Substitutions in a nanobody against a bacterial epimerase/dehydratase domain

A strand on a protein's surface poses a double chemical problem. Its backbone offers hydrogen bonds only to a partner with matching geometry, while its side chains and nearby loops mix greasy patches with polar groups that are costly to pull out of water. Here a nanobody meets such a site on a bacterial NAD-dependent epimerase/dehydratase domain-containing protein. All structures are modelled, and every verdict on binding is a prediction drawn from them rather than a measurement.

Target sequence: MNFWRDKRVIVTGGAGFLGSYIVKKLKKRGCKNIFVPLVEDYDLTKEKNVIRLYKDYPADIVIHLAAVVGGIGANRENPGKFYYDNLVMGAMLMEYARQFKVDKFVALGTIRF

Starting nanobody: QVQLQESGGGLVQAGGSLRLSCAASGGTSSLLAMAWFRQAPGKAREFAAGIRLYSGSADYEDSVKGRFTISRDNAKNTMYLQMNSLKPEDTAVYYCAAAESLIGAKLNIEKNYDYWGKGTQVTVSS

In silico complex, binder last:
Amino acid sequence: MNFWRDKRVIVTGGAGFLGSYIVKKLKKRGCKNIFVPLVEDYDLTKEKNVIRLYKDYPADIVIHLAAVVGGIGANRENPGKFYYDNLVMGAMLMEYARQFKVDKFVALGTIRF
Amino acid sequence: QVQLQESGGGLVQAGGSLRLSCAASGGTSSLLAMAWFRQAPGKAREFAAGIRLYSGSADYEDSVKGRFTISRDNAKNTMYLQMNSLKPEDTAVYYCAAAESLIGAKLNIEKNYDYWGKGTQVTVSS
């Protein structure tokens, strides 16, 4: 309860199936300050938008659930591109979390390769 | 519990100005955004202006851009709406709203706001 009460939290992918569950659980545990970026506002495959995210919403904890997806067929045609975009997004989010002094960065893997 | 108290409403002639205030109290450190919504008689409540509390950046409904300015006094936990060049169509009850969590960067999503004031009447006569 009290661990989360004063935490500012960003949940990337927080509007997705898993993400909405995680956001709900955070709220139940007393976390009040939660931002869920949407791709239409923050395309996190672009470095400028990762920087803008951390400037607009300072955070103590970042939970990274977002993934670049193009559907099953698109993944078969360009598997390296989707893998690269997800790696770069995760790396940028982690590096700028360090630069913006985020206390904890949590990334969950996905098995959509 | 966050509580919001609006003030500054009243009667004003077209072309005039009013400044609305919204004082926030009770655990306000968790807020991400505050906004003004308005409801004209017989109409749905609509977004007027909103502000992101960490960055200070603001969004405006198109019909009020250039005439309304939203701001916040960080020391007083008070949000303001400076309304200039008022028109009769600005007549409405103005509600202060505050959000602790946001999905997306858009400030005009009514469901994102957890706390609401009772509203203050603004009447613009011709």
């Amino acid at each position: 309860m009290n661990f989360w009460r004063d935490k500012r939290v960003i949940v990337t992918g927080g509007a997705g199936f898993l993400g909405s569950y995680i956001v709900k659980k955070l709220k139940k545990r007393g976390c009040k300050n939660i931002f869920v970026p949407l791709v239409e506002d923050y395309d996190l495959t672009k470095e400028k938008n990762v920087i803008r995210l951390y400037k607009d919403y300072p955070a103590d904890i970042v939970i990274h659930l977002a993934a670049v997806v193009g559907g099953i067929g698109a993944n078969r045609e360009n598997p390296g591109k989707f893998y690269y975009d997800n790696l770069v997004m995760g790396a940028m989010l982690m590096e700028y979390a360090r630069q913006f002094k985020v206390d904890k960065f949590v990334a969950l893997g996905t098995i959509r390769f | 519990q966050v509580q919001l108290q609006e003030s500054g409403g009243g009667l004003v002639q077209a072309g005039g100005s009013l400044r609305l205030s919204c004082a926030a109290s009770g655990g306000t450190s968790s807020l991400l955004a505050m906004a003004w919504f308005r409801q004209a008689p017989g109409k749905a409540r609509e977004f007027a202006a909103g502000i992101r509390l960490y960055s200070g950046s603001a969004d405006y409904e198109d019909s009020v851009k250039g005439r309304f300015t939203i701001s916040r006094d960080n020391a007083k936990n008070t949000m303001y709406l400076q309304m200039n060049s008022l028109k009769p169509e600005d007549t409405a009850v103005y509600y202060c709203a505050a959000a602790e969590s946001l999905i997306g960067a858009k400030l005009n999503i009514e469901k994102n706001y957890d706390y609401w004031g009772k509203g203050t009447q603004v009447t613009v006569s011709s």

Numbering runs sequentially along each chain, without an antibody scheme. At the outset, the binder's CDR3 lies along the target strand containing Ile34, Phe35 and Val36 and reaches on to Asp41. CDR1 meets the target's Asn33 and Phe35, and CDR2 lies near its Pro58. Each trial modifies the parent sequence, meaning the best design so far. Substituted residues always belong to the binder, and their contact partners to the target.

Swap Leu102 to Pro in CDR3 and the nanobody ends up a much weaker predicted binder. Leu102 pairs its backbone with the target's Ile34 and Val36 and rests its side chain against Phe35 and Tyr57. The variant has no reliable placement. Proline lacks an amide hydrogen and restricts the backbone, so it probably disrupts the pairing.

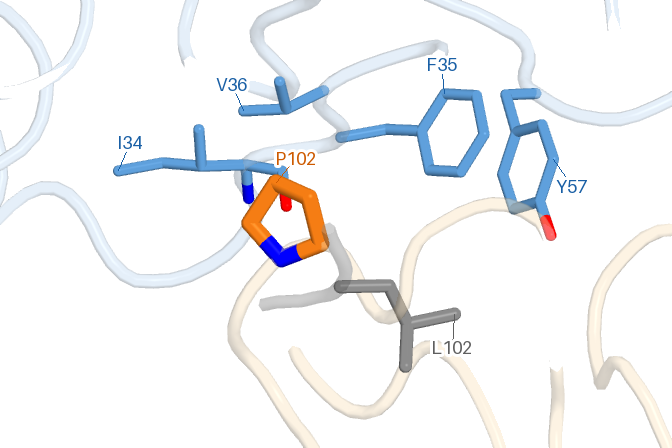
Leu102 to Pro, laid onto the parent's pose by Ile34, Phe35, Val36 and Tyr57, with the old side chain gray, the new one orange and target residues blue. Here and below, any dashes link polar atoms that lie close in one sampled model; the text goes by what most predictions agree on, which may be fewer bonds.

So, Leu102 to Met versus the parent sequence: the variant is predicted to bind far tighter. Methionine keeps the backbone pairing and the Phe35 contact but leaves Tyr57, while the binder's Ser30 slips off Lys32. These losses do not explain the gain, though a flexible, unbranched chain may fit Phe35 more comfortably. Met102 is carried forward.

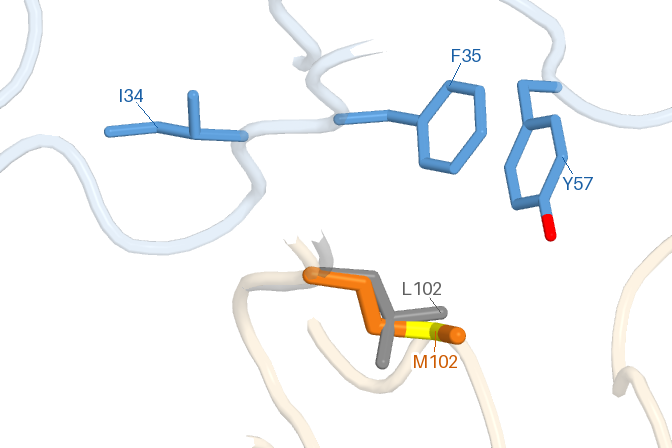
Leu102 to Met beside the target's Ile34, Phe35 and Tyr57.

Leu32 to Tyr in CDR1, Tyr54 to Gly in CDR2 and Ile103 to Leu in CDR3: likely a far poorer binder than the parent. In the parent, Leu32 touches Asn33 and Phe35, Tyr54 hydrogen-bonds to Asn33 and leans on Pro58, and Ile103 covers Val36 and Leu38. All these patches change at once, and no dependable complex emerges to show which matters.

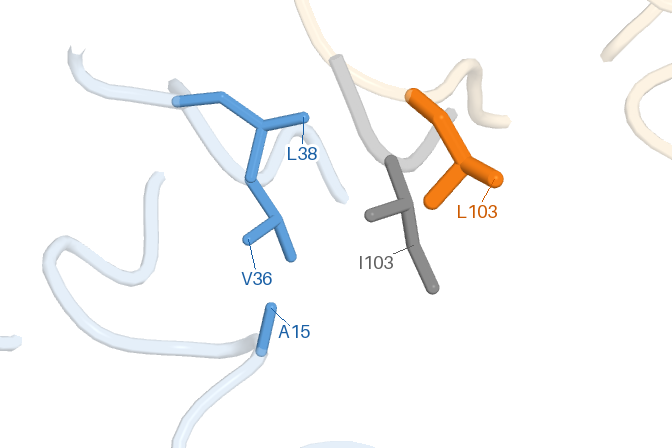
Ile103 to Leu, laid onto the parent's pose near the target's Ala15, Val36 and Leu38.

Swap Leu31 to Arg, Tyr54 to Arg and Glu100 to Lys, and predicted binding falls sharply, leaving the placement uncertain. Leu31 only grazes Asn33, but Glu100 pairs with the Ile34 backbone and lies against Lys32. Added positive charge near the target's Lys32 and Arg8 could be repulsive.

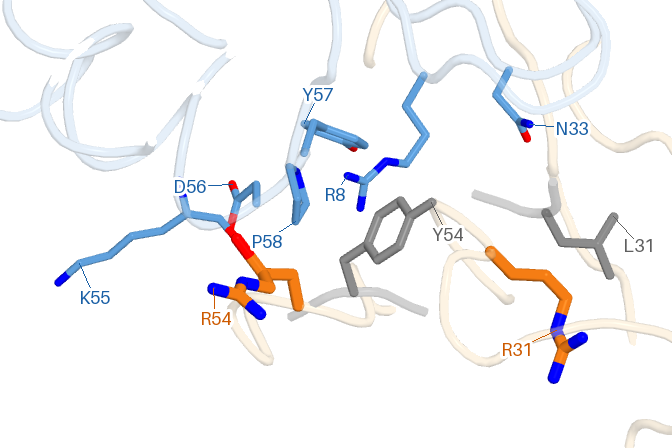
Tyr54 to Arg and Leu31 to Arg, with the target's Arg8, Asn33, Asp56 and Tyr57.

So, Ser55 to Glu, Glu100 to Leu and Met102 to Ile versus the parent: the variant is expected to bind far more weakly. It finds no settled position. Ser55 brushes the target's Asp56, which might repel a glutamate, and the other substitutions alter residues that pair with the strand.

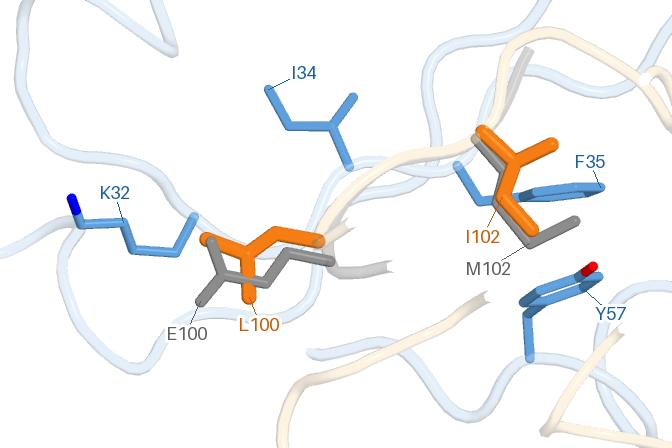
Met102 to Ile and Glu100 to Leu near the target's Lys32, Ile34, Phe35 and Tyr57.

Leu32 to Tyr, Tyr54 to Arg and Gly104 to Ile in the binder: likely much worse than the parent, with no trustworthy model of the complex. Gly104 bonds to the Val36 backbone, and a branched side chain may obstruct that close approach, although the other substitutions could also be responsible.

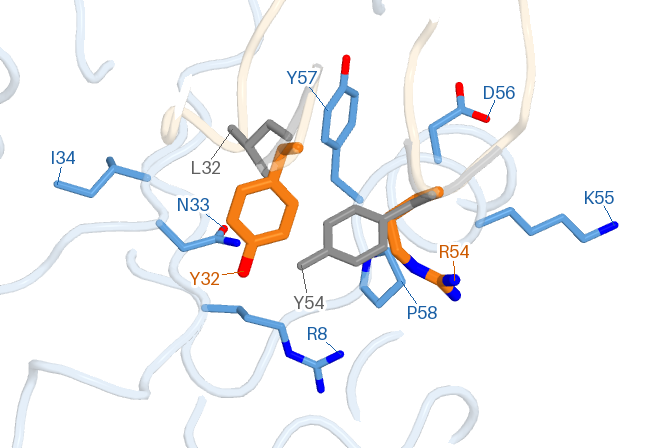
Tyr54 to Arg and Leu32 to Tyr, laid onto the parent's pose near the target's Arg8, Asn33 and Tyr57.

Swap Leu31 to Glu, Arg52 to Tyr and Tyr54 to Ile, and the result is a far weaker predicted binder that cannot be placed reliably. Leu31 and CDR2's Arg52 only skim Asn33 and Tyr57, respectively. Tyr54 has more contact to lose, since isoleucine offers neither its ring nor its hydroxyl, but the cause is not isolated.

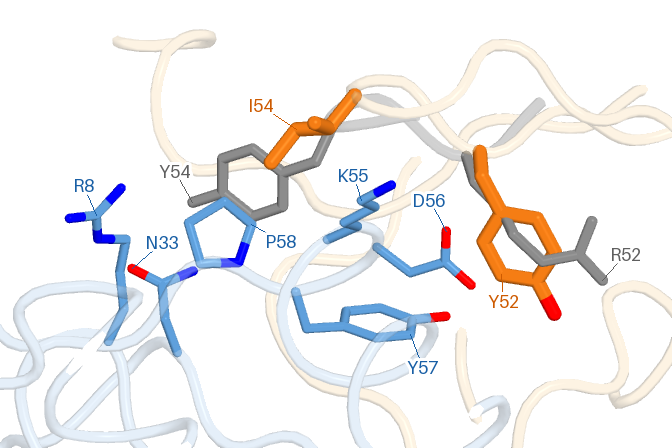
Tyr54 to Ile and Arg52 to Tyr by the target's Asn33, Asp56, Tyr57 and Pro58.

So, Met102 to Leu, Ala105 to Ser and Asn108 to Asp, all in CDR3, versus the parent: predicted binding is much weaker. Leu102 regains Tyr57. Ser105 adds a side-chain hydrogen bond to Asp41 but loses alanine's contact with Phe35, and position 108 stays clear of the target. Undoing the earlier methionine gain may account for much of the drop.

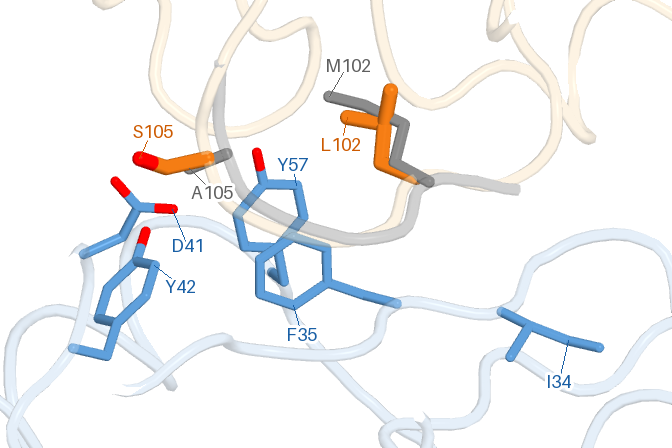
Met102 to Leu and Ala105 to Ser with the target's Phe35, Asp41 and Tyr57.

Leu32 to Tyr, Glu100 to Pro and Met102 to Leu: likely on par with the parent, which is retained. Tyr32 extends to Ile34 and Tyr57 and bonds to the Pro58 backbone. Pro100 trades the Lys32 contact and Ile34 pairing for a backbone bond to Asn33. Leu102 reaches Tyr57 again, and the binder's Arg52 engages Asp56 and Tyr57. However, its Tyr54 and Ser101 lose their hydrogen bonds to Asn33 and Lys27, so gains and losses seem to cancel.

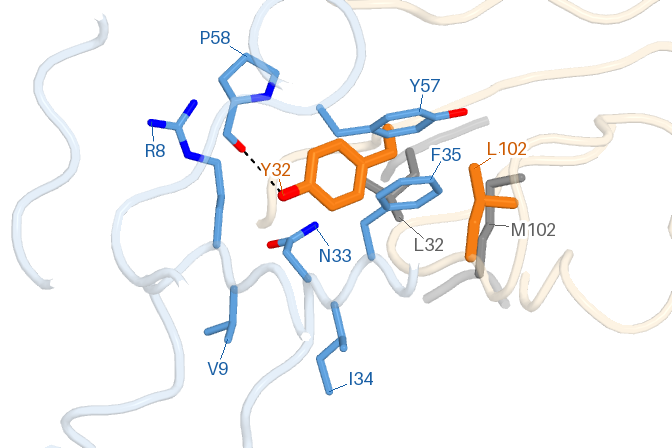
Leu32 to Tyr and Met102 to Leu among the target's Asn33, Phe35, Tyr57 and Pro58.

Swap Leu32 to Tyr alone and the nanobody ends up a weaker predicted binder. The ring again adds Ile34 and Tyr57 to its partners. The binder's Arg52 and Ser55 engage Asp56 and its Glu100 backbone bonds to Asn33, but Tyr54 and Ser101 lose the same bonds as before. A larger side chain can apparently gain contact while unsettling its neighbours.

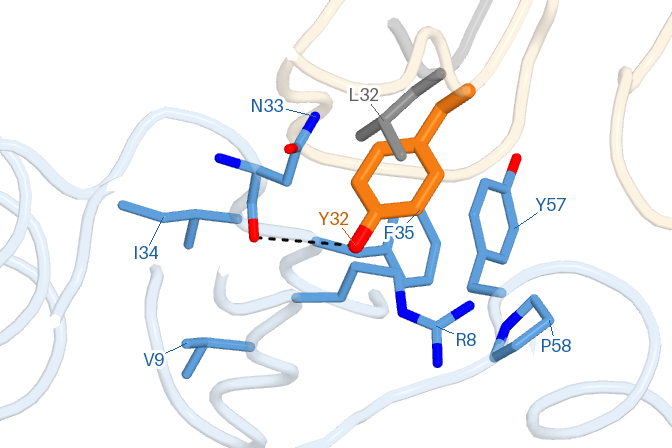
Leu32 to Tyr beside the target's Asn33, Ile34, Phe35 and Tyr57.

So, Leu31 to Phe versus the parent: they are predicted to bind about equally, and the parent stays. Leucine's faint contact with Asn33 disappears, and the ring finds no steady partner. The binder's Leu32 gains Tyr57 while Tyr54 loses its Asn33 bond. Position 31 appears peripheral.

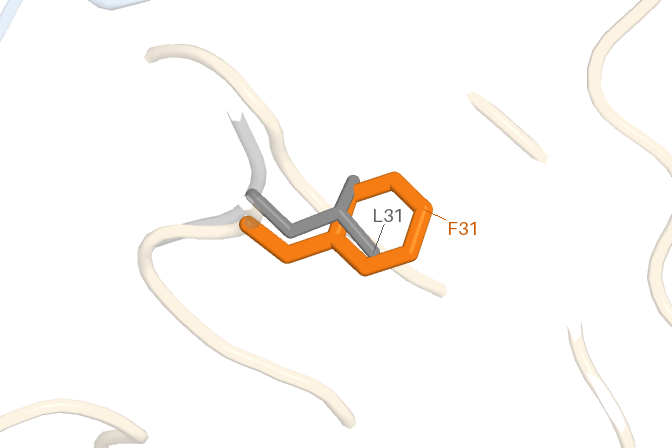
Leu31 to Phe, with no target residue close enough to draw.

Tyr54 to Ile, Glu100 to Tyr and Gly104 to Ile: likely a far poorer binder than the parent. No credible arrangement is found. Added bulk at positions 100 and 104, which pair with Ile34 and Val36, could crowd the strand just as CDR2 loses its aromatic ring.

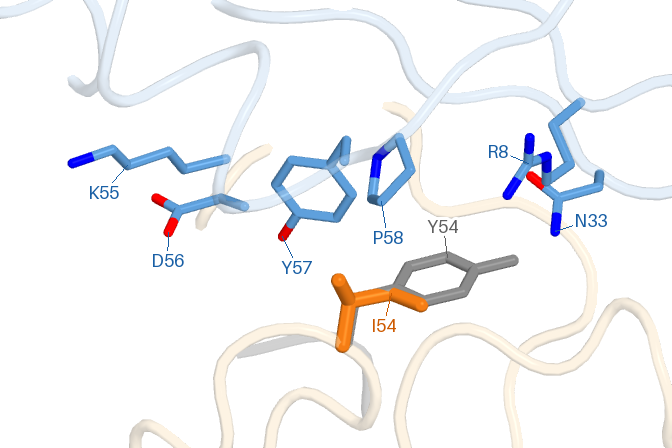
Tyr54 to Ile, laid onto the parent's pose near the target's Arg8, Asn33 and Pro58.

Swap Leu32 to Arg, Glu100 to Met and Ala105 to Tyr, and expected binding drops steeply, with the complex left undefined. Arginine brings charge to a hydrophobic contact with Phe35, methionine removes an acid beside Lys32, and tyrosine may be too large for alanine's place against Phe35 and Asp41. Any of these could contribute.

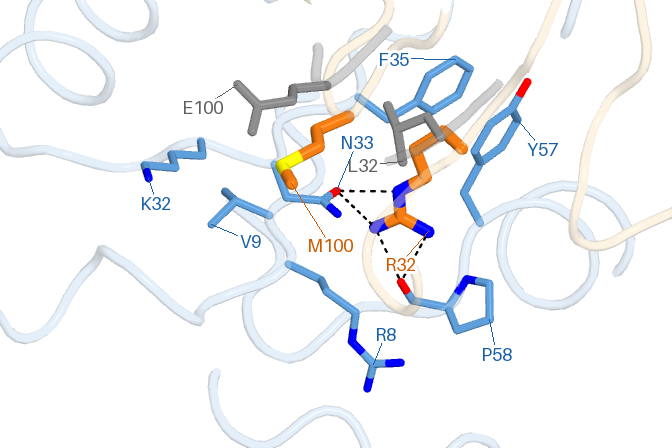
Leu32 to Arg and Glu100 to Met near the target's Arg8, Lys32, Asn33 and Phe35.

So, Tyr54 to Phe, Glu100 to His and Ala105 to Ser versus the parent: the variant is predicted to bind far more weakly. Phe54 keeps Pro58 but lacks the hydroxyl that bonds to Asn33. His100 stays against Lys32 without pairing with Ile34, Ser105 holds Asp41 but leaves Phe35, and the binder's Ser101 releases Lys27. Nothing replaces these losses, which plausibly add up.

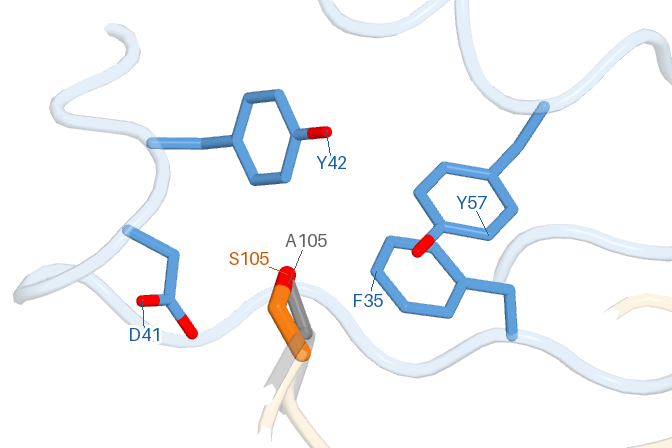
Ala105 to Ser with the target's Phe35, Asp41, Tyr42 and Tyr57.

Ser30 to Val, Leu32 to Tyr and Glu100 to Thr: likely a better binder than the parent. Val30 preserves a backbone bond to Asn33, and Tyr32 adds Tyr57. Thr100 gives up the Ile34 pairing, instead bonding through its hydroxyl to the Lys32 backbone and through its own backbone to Asn33. The binder's Ser101 turns from Lys27 to the backbone of Lys32 and Ile34, while Tyr54 loses Asn33. Since Tyr32 alone is unfavorable, its companions seem to matter, perhaps through this rebuilt network. All three are carried forward.

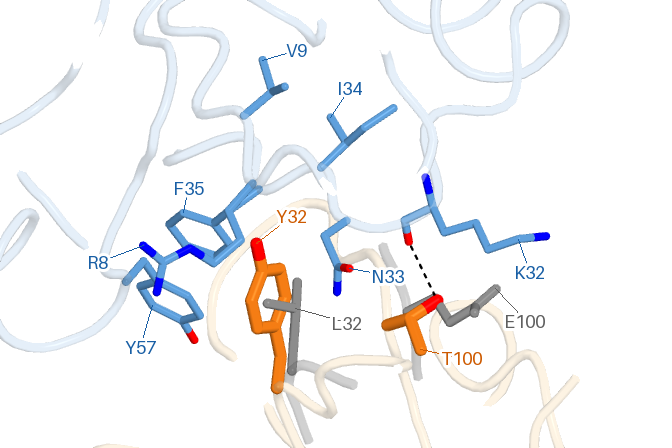
Leu32 to Tyr and Glu100 to Thr along the target's Lys32, Asn33, Ile34, Phe35 and Tyr57.

Swap Thr100 to Asn, Met102 to Ile and Lys106 to Arg in CDR3, and the new parent becomes a much weaker predicted binder. Arg106 turns a marginal contact into a salt bridge with Asp41, Ile102 adds Tyr57, and the binder also gains contacts with Asp56 and Tyr42. Yet Asn100 loses the bond to the Lys32 backbone, and the binder's Tyr32 leaves Phe35. Peripheral gains apparently cannot offset a poorer central fit.

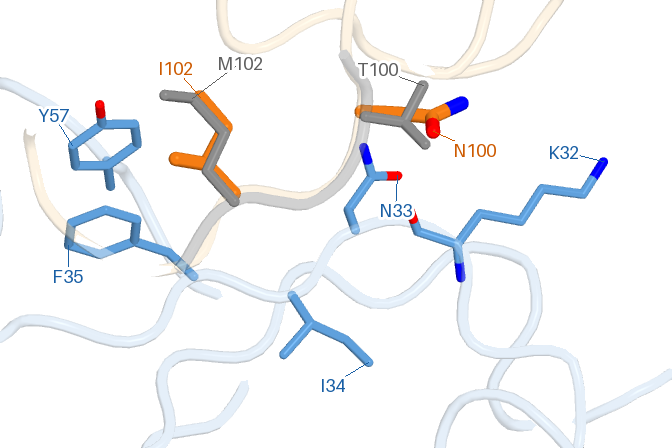
Met102 to Ile and Thr100 to Asn near the target's Lys32, Asn33, Phe35 and Tyr57.

So, Ile103 to Glu versus the parent: predicted binding is far weaker, and the binder no longer has a well-defined position. Isoleucine covers the target's Val36 and Leu38. A carboxylate there would probably shed water with little compensation from those greasy side chains.

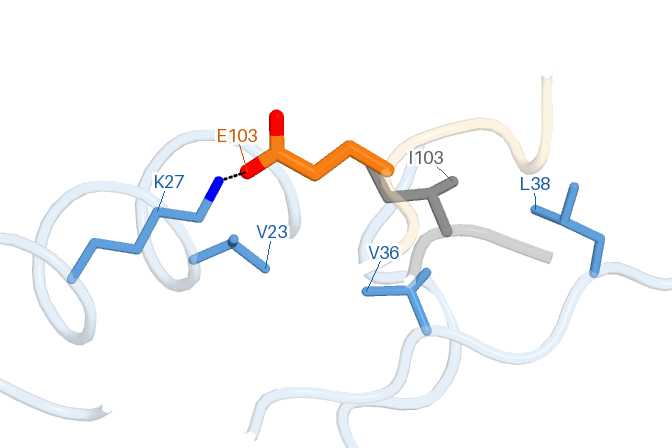
Ile103 to Glu among the target's Val23, Lys27, Val36 and Leu38.

Tyr54 to His, Ala105 to Thr and Asn112 to Glu: likely a better binder than the parent. His54 keeps Asp56 and exchanges Pro58 for Tyr57, to which it hydrogen-bonds. Thr105 retains the backbone bond to Asp41, adds a hydroxyl bond to it, and reaches Phe35, a contact serine failed to keep. Position 112, in CDR3, makes no steady contact either way. The credit cannot be divided, and all three are kept.

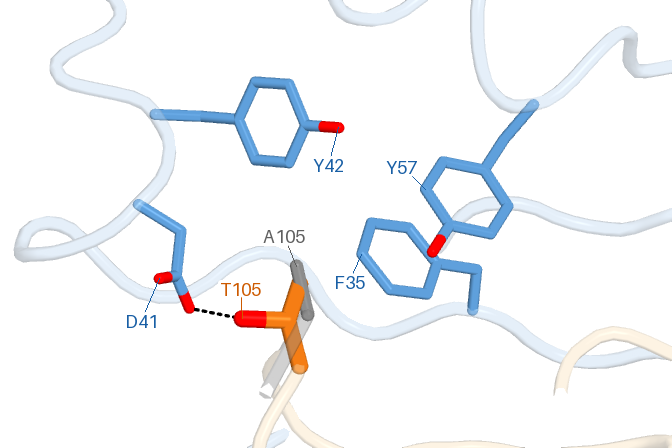
Ala105 to Thr beside the target's Phe35, Asp41, Tyr42 and Tyr57.

This design is the best overall, with a confidently modelled interface and far stronger predicted binding than the start. It carries Val30, Tyr32, His54, Thr100, Met102, Thr105 and Glu112.

Final nanobody: QVQLQESGGGLVQAGGSLRLSCAASGGTSVLYAMAWFRQAPGKAREFAAGIRLHSGSADYEDSVKGRFTISRDNAKNTMYLQMNSLKPEDTAVYYCAAATSMIGTKLNIEKEYDYWGKGTQVTVSS

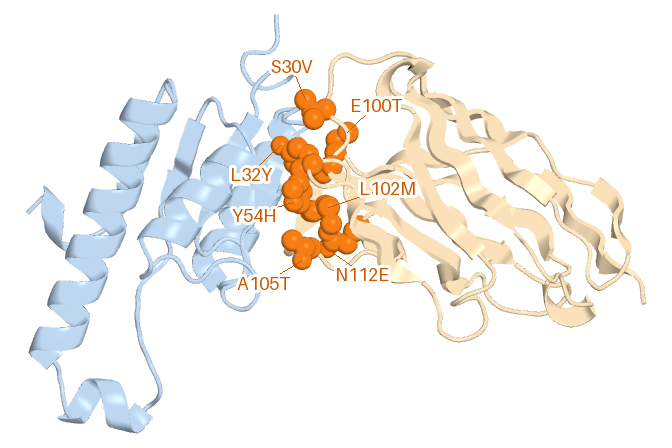
The final complex, with the target pale blue, the binder pale orange and side chains that differ from the start as orange spheres.

For this target, the predictions favor a CDR3 that pairs with the exposed strand through binder positions 102 and 104. Methionine at 102 against Phe35 and a hydrophobic residue at 103 over Val36 and Leu38 have the clearest support. Glycine is retained at 104, where bulk was tried only in combinations. Small hydroxyl-bearing residues seem to suit the flanks, with Thr100 and Ser101 bonding to the target's backbone and Thr105 bridging Phe35 and Asp41. Around Tyr57, the models favor the binder's Tyr32 and His54, but only within the combinations tried.

They argue against proline at 102 and an acid at 103 and, less certainly, against large side chains at 104 or 105 and added positive charge near the target's Arg8 and Lys32. Extra peripheral contacts are not expected to help if they disturb the fit along the strand.